# Designing a minibinder for a bacterial HPr domain

The target is an HPr domain-containing protein from bacteria.

Target sequence: MGLTRNLTITNELGLHARTAAKIARLAEEADDNVYIIKDGQEVDATDILDIMGLYCPRGTRIILRIADPADMKVLDRIAEQIESGFGES

Starting minibinder: ETITEDEFLIKLNKRIRKILKQLKKVKKSGKKKSKKKAKAKKKQLAEMVKTLNAIFYAEQKFNKLAKKDGKIKSFTVTKNLGGEEYEVILEKED

Structure prediction before any mutation:
Amino acid sequence: MGLTRNLTITNELGLHARTAAKIARLAEEADDNVYIIKDGQEVDATDILDIMGLYCPRGTRIILRIADPADMKVLDRIAEQIESGFGES
Amino acid sequence: ETITEDEFLIKLNKRIRKILKQLKKVKKSGKKKSKKKAKAKKKQLAEMVKTLNAIFYAEQKFNKLAKKDGKIKSFTVTKNLGGEEYEVILEKED
Repeated sequence: MGLTRNLTITNELGLHARTAAKIARLAEEADDNVYIIKDGQEVDATDILDIMGLYCPRGTRIILRIADPADMKVLDRIAEQIESGFGES
Repeated sequence: ETITEDEFLIKLNKRIRKILKQLKKVKKSGKKKSKKKAKAKKKQLAEMVKTLNAIFYAEQKFNKLAKKDGKIKSFTVTKNLGGEEYEVILEKED
């Protein structure tokens, strides 16, 4: 039962306003909390400003975490966005 | 000024990051008047998040219209950023 995904940011601009908003919109679909963790700093994945405040340029390693296994589909969808670089160069 | 959605979001991102940096500096000082400065910067950030959400709302409306009517190729919204008015062009995504 995997409640976390270890991911690396691959798109040129990293987690900026557009990509943070994409994550937040997907995280809003979860029944329970979704978190992004960088270097031990944890933020609510529904908060665009907190995501941007983590400062995750290309190459940054993050952990994506859900609180409830029922939200696995949301975890997978966010991970797919990050792995594909959000469709950006 | 006319601008693509992507170009506008890049500008918006730069301004949000600048204000986030300024907010960190204000909070570090710990002075009494820094609470007032922090509140002002939080207000600027809230307005920029409103602008960001408005762009995504317009994007949702455009995608709905384009799906219903294949002749609709683009949609324009007017937004202010940094005291400058932009006509932001939304175009069909792949």

All structures and binding outcomes here are computer predictions of the interface, and none was measured.

## Helix 2 beside target I48

The first design carried N53Y in the binder's helix 2, and its predicted affinity was lower than that of the start. The asparagine had only grazed target I48, and with tyrosine the binder could not be placed reliably. The ring may have needed more room than this spot offered. The start remained the running best.

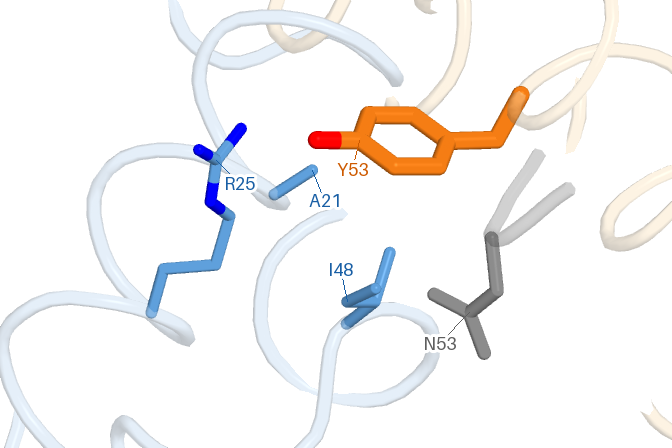
Binder edit N53Y laid onto the earlier pose near target A21, R25 and I48, with the old side chain gray, the new one orange and target residues blue, as in all close-ups. Throughout, dashed lines are the polar contacts of just the one model drawn; the description keeps to bonds found in a majority of the models.

## Helix 1 along target H16, R18 and M52

N13H, in helix 1, was expected to reduce affinity. Binder N13 had rested against target H16 and formed a hydrogen bond to the backbone of target A17. The histidine variant had no dependable pose. Histidine can also form hydrogen bonds, but its ring probably could not reproduce the geometry of the small amide.

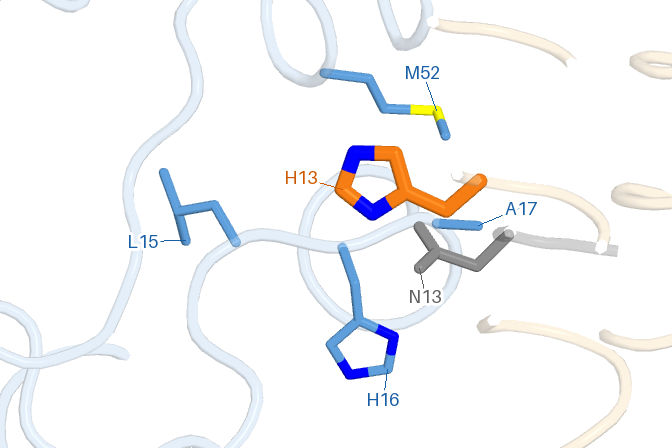
Binder edit N13H with target L15, H16, A17 and M52.

With N13R, predicted affinity was far lower than for the running best, and the binding mode was uncertain. Arginine is rich in hydrogen-bond donors, but they lie at the end of a long, charged side chain, probably a poor match for a backbone group within reach of asparagine.

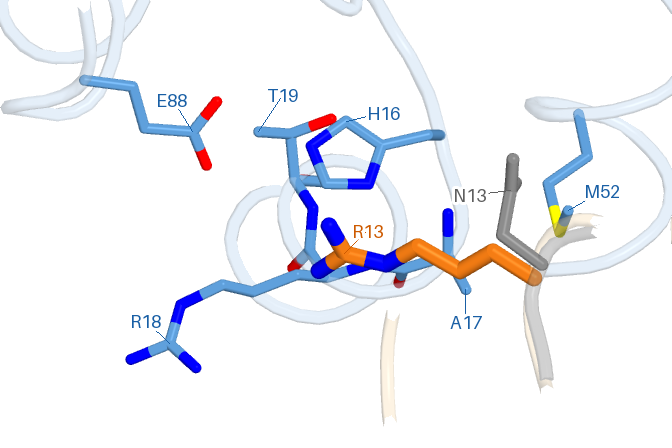
Binder edit N13R laid onto the earlier pose near target H16, A17, R18 and M52.

N13Y was expected to give a much weaker binder. Again, no clear arrangement emerged to replace the contacts with target H16 and A17. All the replacements tried were larger than asparagine, which suggested a tight polar site, and N13 stayed.

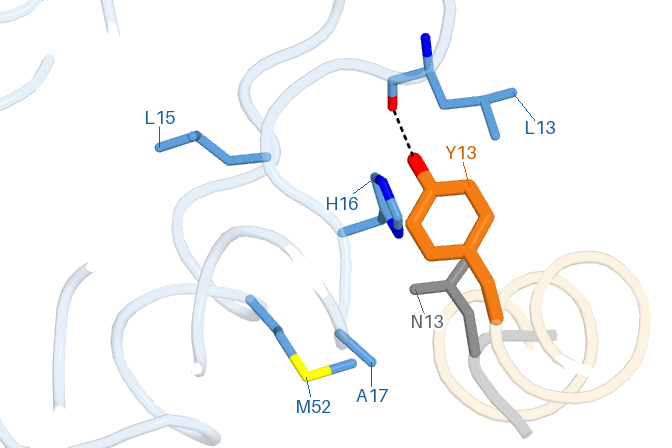
Binder edit N13Y with target L15, H16, A17 and M52.

The next design combined L9V and L20W, a pair predicted to be strongly deleterious. These helix 1 leucines had lain against target R18 and M52, respectively, and the variant could not be docked with confidence. Valine may have fallen short of its partner, or tryptophan may have crowded its own, but the effects could not be separated. Neither edit was kept.

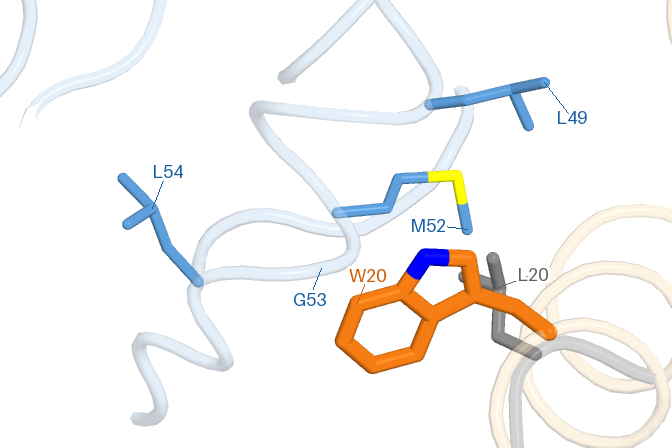
Binder edit L20W laid onto the earlier pose near target L49, M52, G53 and L54.

I16M was expected to enhance affinity. Both the old isoleucine and the new methionine sat against target M52, so the partner was unchanged. Methionine is unbranched and flexible, and may have followed that nonpolar surface more closely. This design became the running best.

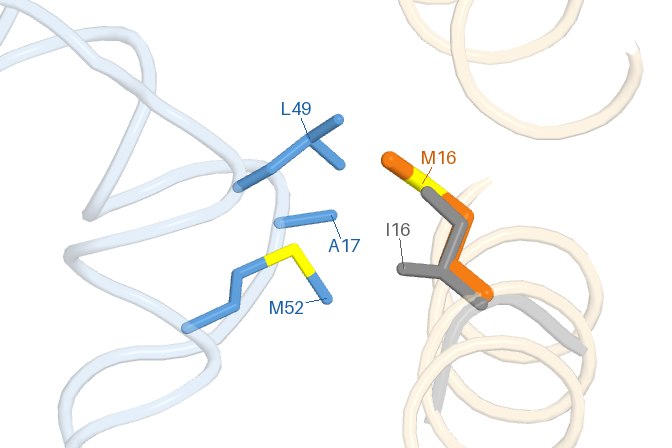
Binder edit I16M with target A17, L49 and M52.

At the same position, M16L gave a far lower predicted affinity than the new running best. Methionine's contact with target M52 gave way to an unresolved pose. Since isoleucine, leucine and methionine are all hydrophobic and similar in size, shape was the likely difference, with leucine's forked end fitting least well. M16 was retained.

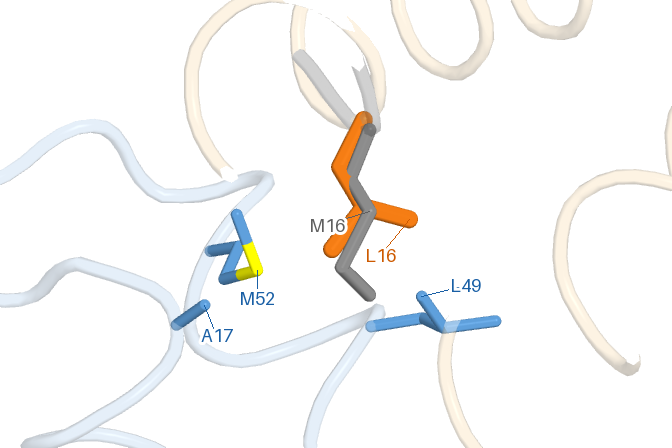
Binder edit M16L with target A17, L49 and M52.

E5D, near the beginning of helix 1, was predicted to be neutral. The glutamate had formed a salt bridge with target R18, whereas the shorter aspartate only brushed it. Binder D6 and E59 also paired with that arginine, perhaps making this bridge dispensable. The running best kept E5.

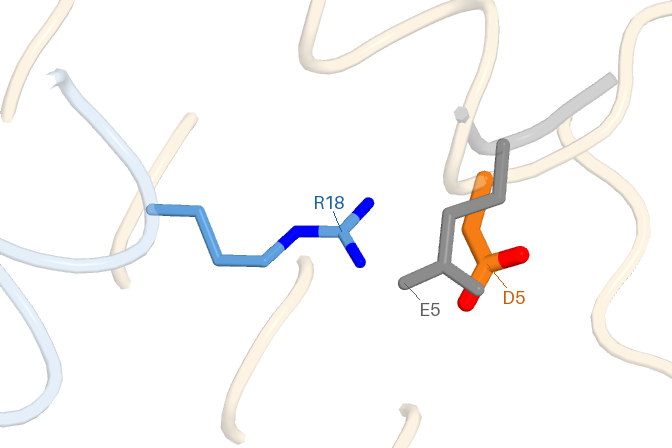
Binder edit E5D with target R18.

Together, M16R and R17M were expected to hurt binding severely. Binder M16 and R17 had both leaned on target M52, and R17 had also formed hydrogen bonds to the backbone of target L15 and M52. No reliable pose was found after the swap. Moving a charge onto a nonpolar contact was a plausible cause, though neither edit was tested alone and both were dropped.

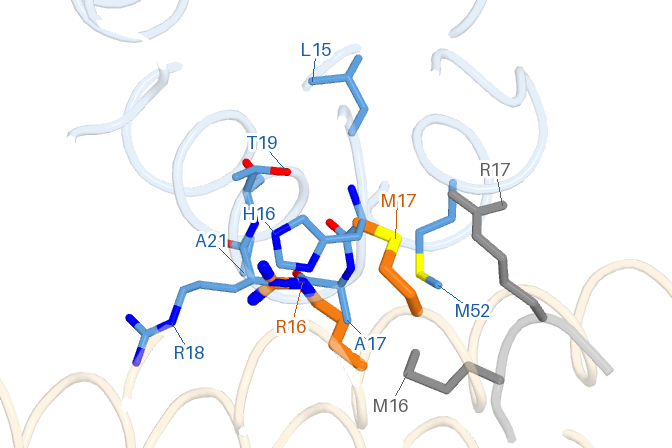
Binder edits M16R and R17M laid onto the earlier pose near target L15, H16, A17 and M52.

Predicted affinity was also much lower with L20Y. The leucine had nestled against target M52, while the tyrosine variant had no well-defined placement. Both designs with an aromatic residue here fared poorly, suggesting limited room, although only this one isolated the position.

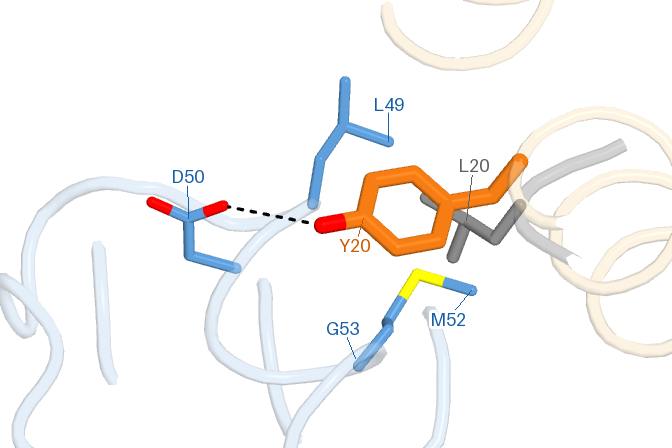
Binder edit L20Y with target L49, D50, M52 and G53.

K24F, one turn further along helix 1, was expected to reduce affinity sharply. The lysine had made only glancing contact with target G53, and the phenylalanine variant's position was uncertain. So slight a contact did not explain the loss, though a rigid ring may have been harder to accommodate than a flexible, charged chain. The I16M design remained the running best.

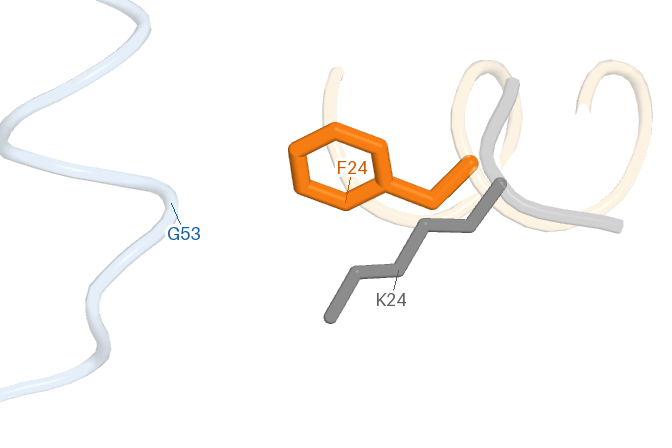
Binder edit K24F laid onto the earlier pose near target G53.

## Helix 2 facing target R25

A design with Q60D in helix 2 and F75E in strand 2 was expected to be a stronger binder. Binder Q60 had scarcely reached target R25, but the negatively charged aspartate formed a salt bridge with it. Position 75 had no lasting target contact before or after. The new bridge was the more obvious explanation, although an indirect effect of F75E could not be excluded. Both edits entered the running best.

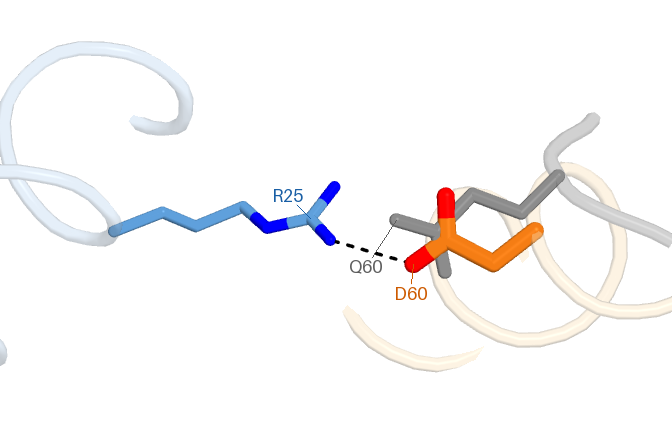
Binder edit Q60D with target R25.

F56M, one turn earlier in helix 2, was predicted to be beneficial. The phenylalanine had spread across target R18, A21, K22 and R25, while methionine lay against only A21 and R25. Touching more residues was therefore no guarantee of a better prediction. A slimmer, flexible chain may have settled more easily between the small alanine and the arginine's hydrocarbon stem. The edit was carried forward.

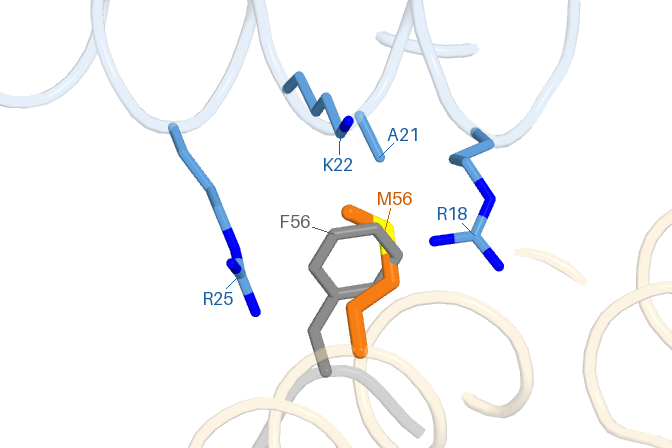
Binder edit F56M with target R18, A21, K22 and R25.

Y57K in helix 2, paired with G70P in a loop, left predicted affinity about the same. The tyrosine's faint contact with target R25 disappeared with lysine, and position 70 had no persistent target contact in either form. The lost contact had apparently contributed little, and the running best was unchanged.

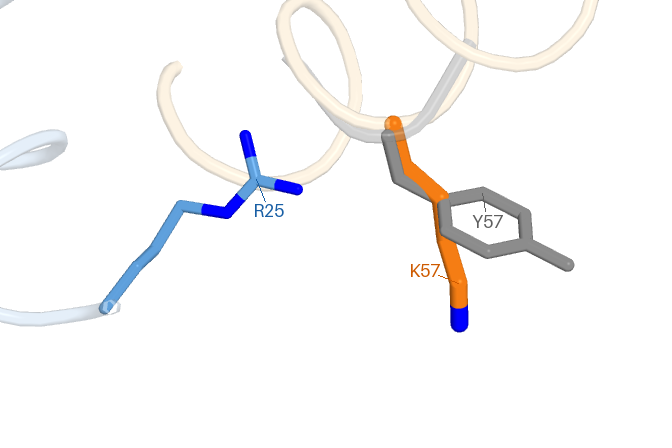
Binder edit Y57K with target R25.

## The outer surface and the rim

K92P, in a loop near the binder's C-terminus, was predicted to be neutral. Neither lysine nor proline engaged the target steadily, which probably explained why removing a charge and stiffening the backbone mattered little. The edit was not adopted.

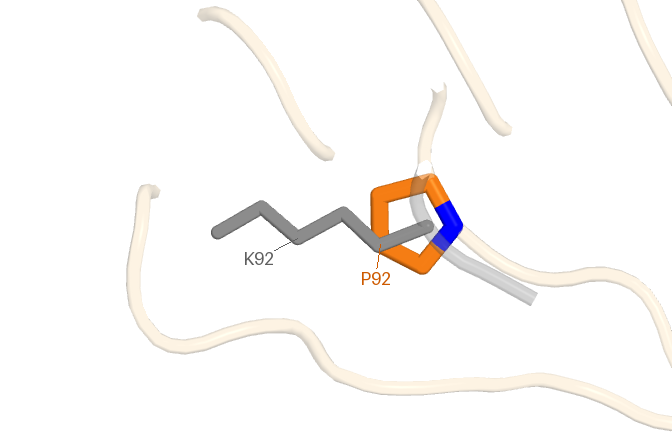
Binder edit K92P, with no target residue close enough to be drawn.

I10A in helix 1 and A46K in helix 2 were together expected neither to help nor to hurt. Binder I10 had touched target L13 in the starting design, but neither position had a consistent target contact in the running best or the variant. Elsewhere, binder N13 stopped resting on target H16, without an evident cost. Both edits were left behind.

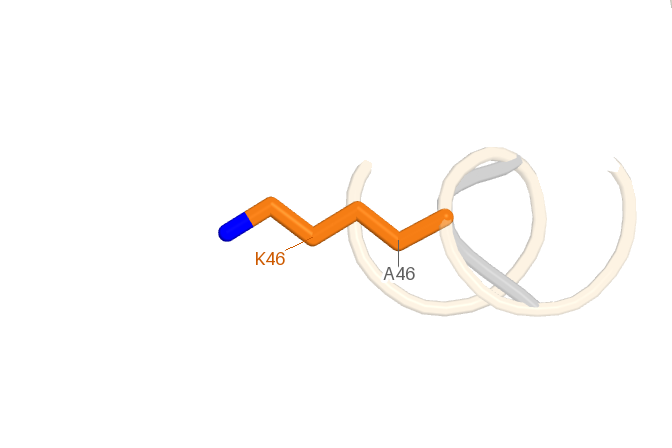
Binder edit A46K, with no target residue close enough to be drawn.

D6Y, in helix 1, was expected to make a weaker binder. The aspartate's salt bridge with target R18 was lost, and the uncharged tyrosine merely skimmed target L13. Set beside E5D, this suggested that the neighboring acids were unequal in importance, although E5D had preserved the charge and D6Y had removed it. D6 stayed.

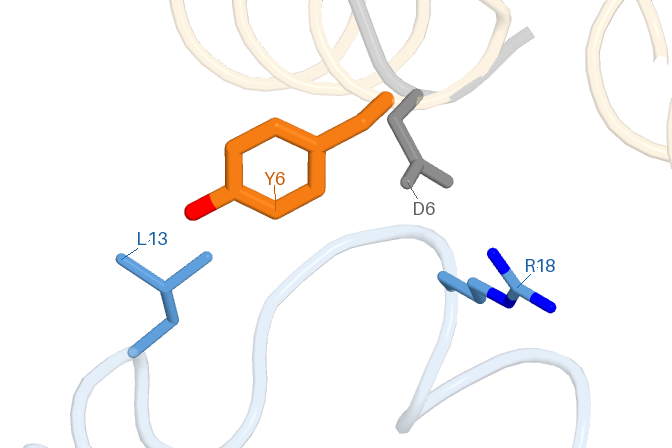
Binder edit D6Y with target L13 and R18.

With S29A, further along helix 1, predicted affinity was essentially unchanged. Alanine generally suits a helix better than serine, but neither held a contact with the target here. The running best kept its serine.

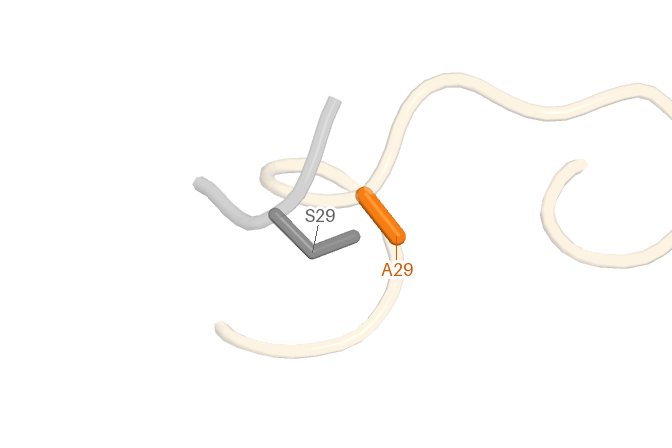
Binder edit S29A, with no target residue close enough to be drawn.

R17V was predicted to be neutral. Binder R17 had formed hydrogen bonds to the backbone of target L15 and M52, whereas valine, whose side chain cannot form them, only lightly met M52. Such bonds may gain little over bonding to water. The result also pointed toward M16R as the costlier half of the earlier swap, without proving it. R17 was kept.

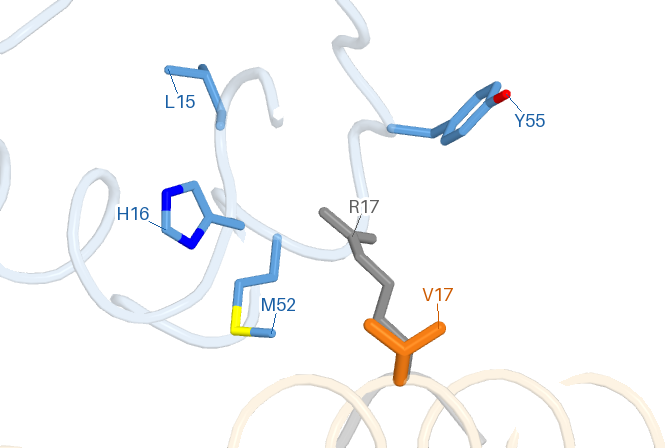
Binder edit R17V with target L15, H16, M52 and Y55.

## The interface as a whole

The best design overall carried I16M, F56M, Q60D and F75E. Its predicted affinity was far higher than that of the start, and its interface was modelled with confidence.

Final minibinder: ETITEDEFLIKLNKRMRKILKQLKKVKKSGKKKSKKKAKAKKKQLAEMVKTLNAIMYAEDKFNKLAKKDGKIKSETVTKNLGGEEYEVILEKED

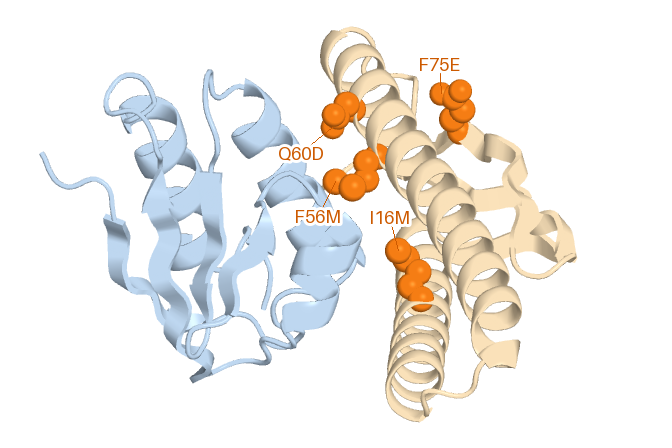
The whole final complex, with the target pale blue, the binder pale orange and the side chains that differ from the start as orange spheres.

Against this target, the predictions favored a close-fitting nonpolar patch flanked by acidic residues. On helix 1, they favored methionine at position 16 and leucine at 20 against target M52, with a compact asparagine at 13 bonded to the backbone of target A17. On helix 2, methionine suited position 56, against target A21 and R25. Binder L45 and V49 covered target L49, and binder L52 met target A17, A21 and I48, though these three positions were never varied.

Target R18 was met by binder E5, D6, E59 and L9, with the aspartate at 6 worth preserving. Target R25 paired with binder D60, whose predicted benefit was seen only alongside F75E. The predictions tolerated aspartate at binder position 5, valine at 17 and several edits away from the target. They disfavored larger residues at 13, leucine at 16, and the aromatic side chains tried at 6, 20, 24 and 53.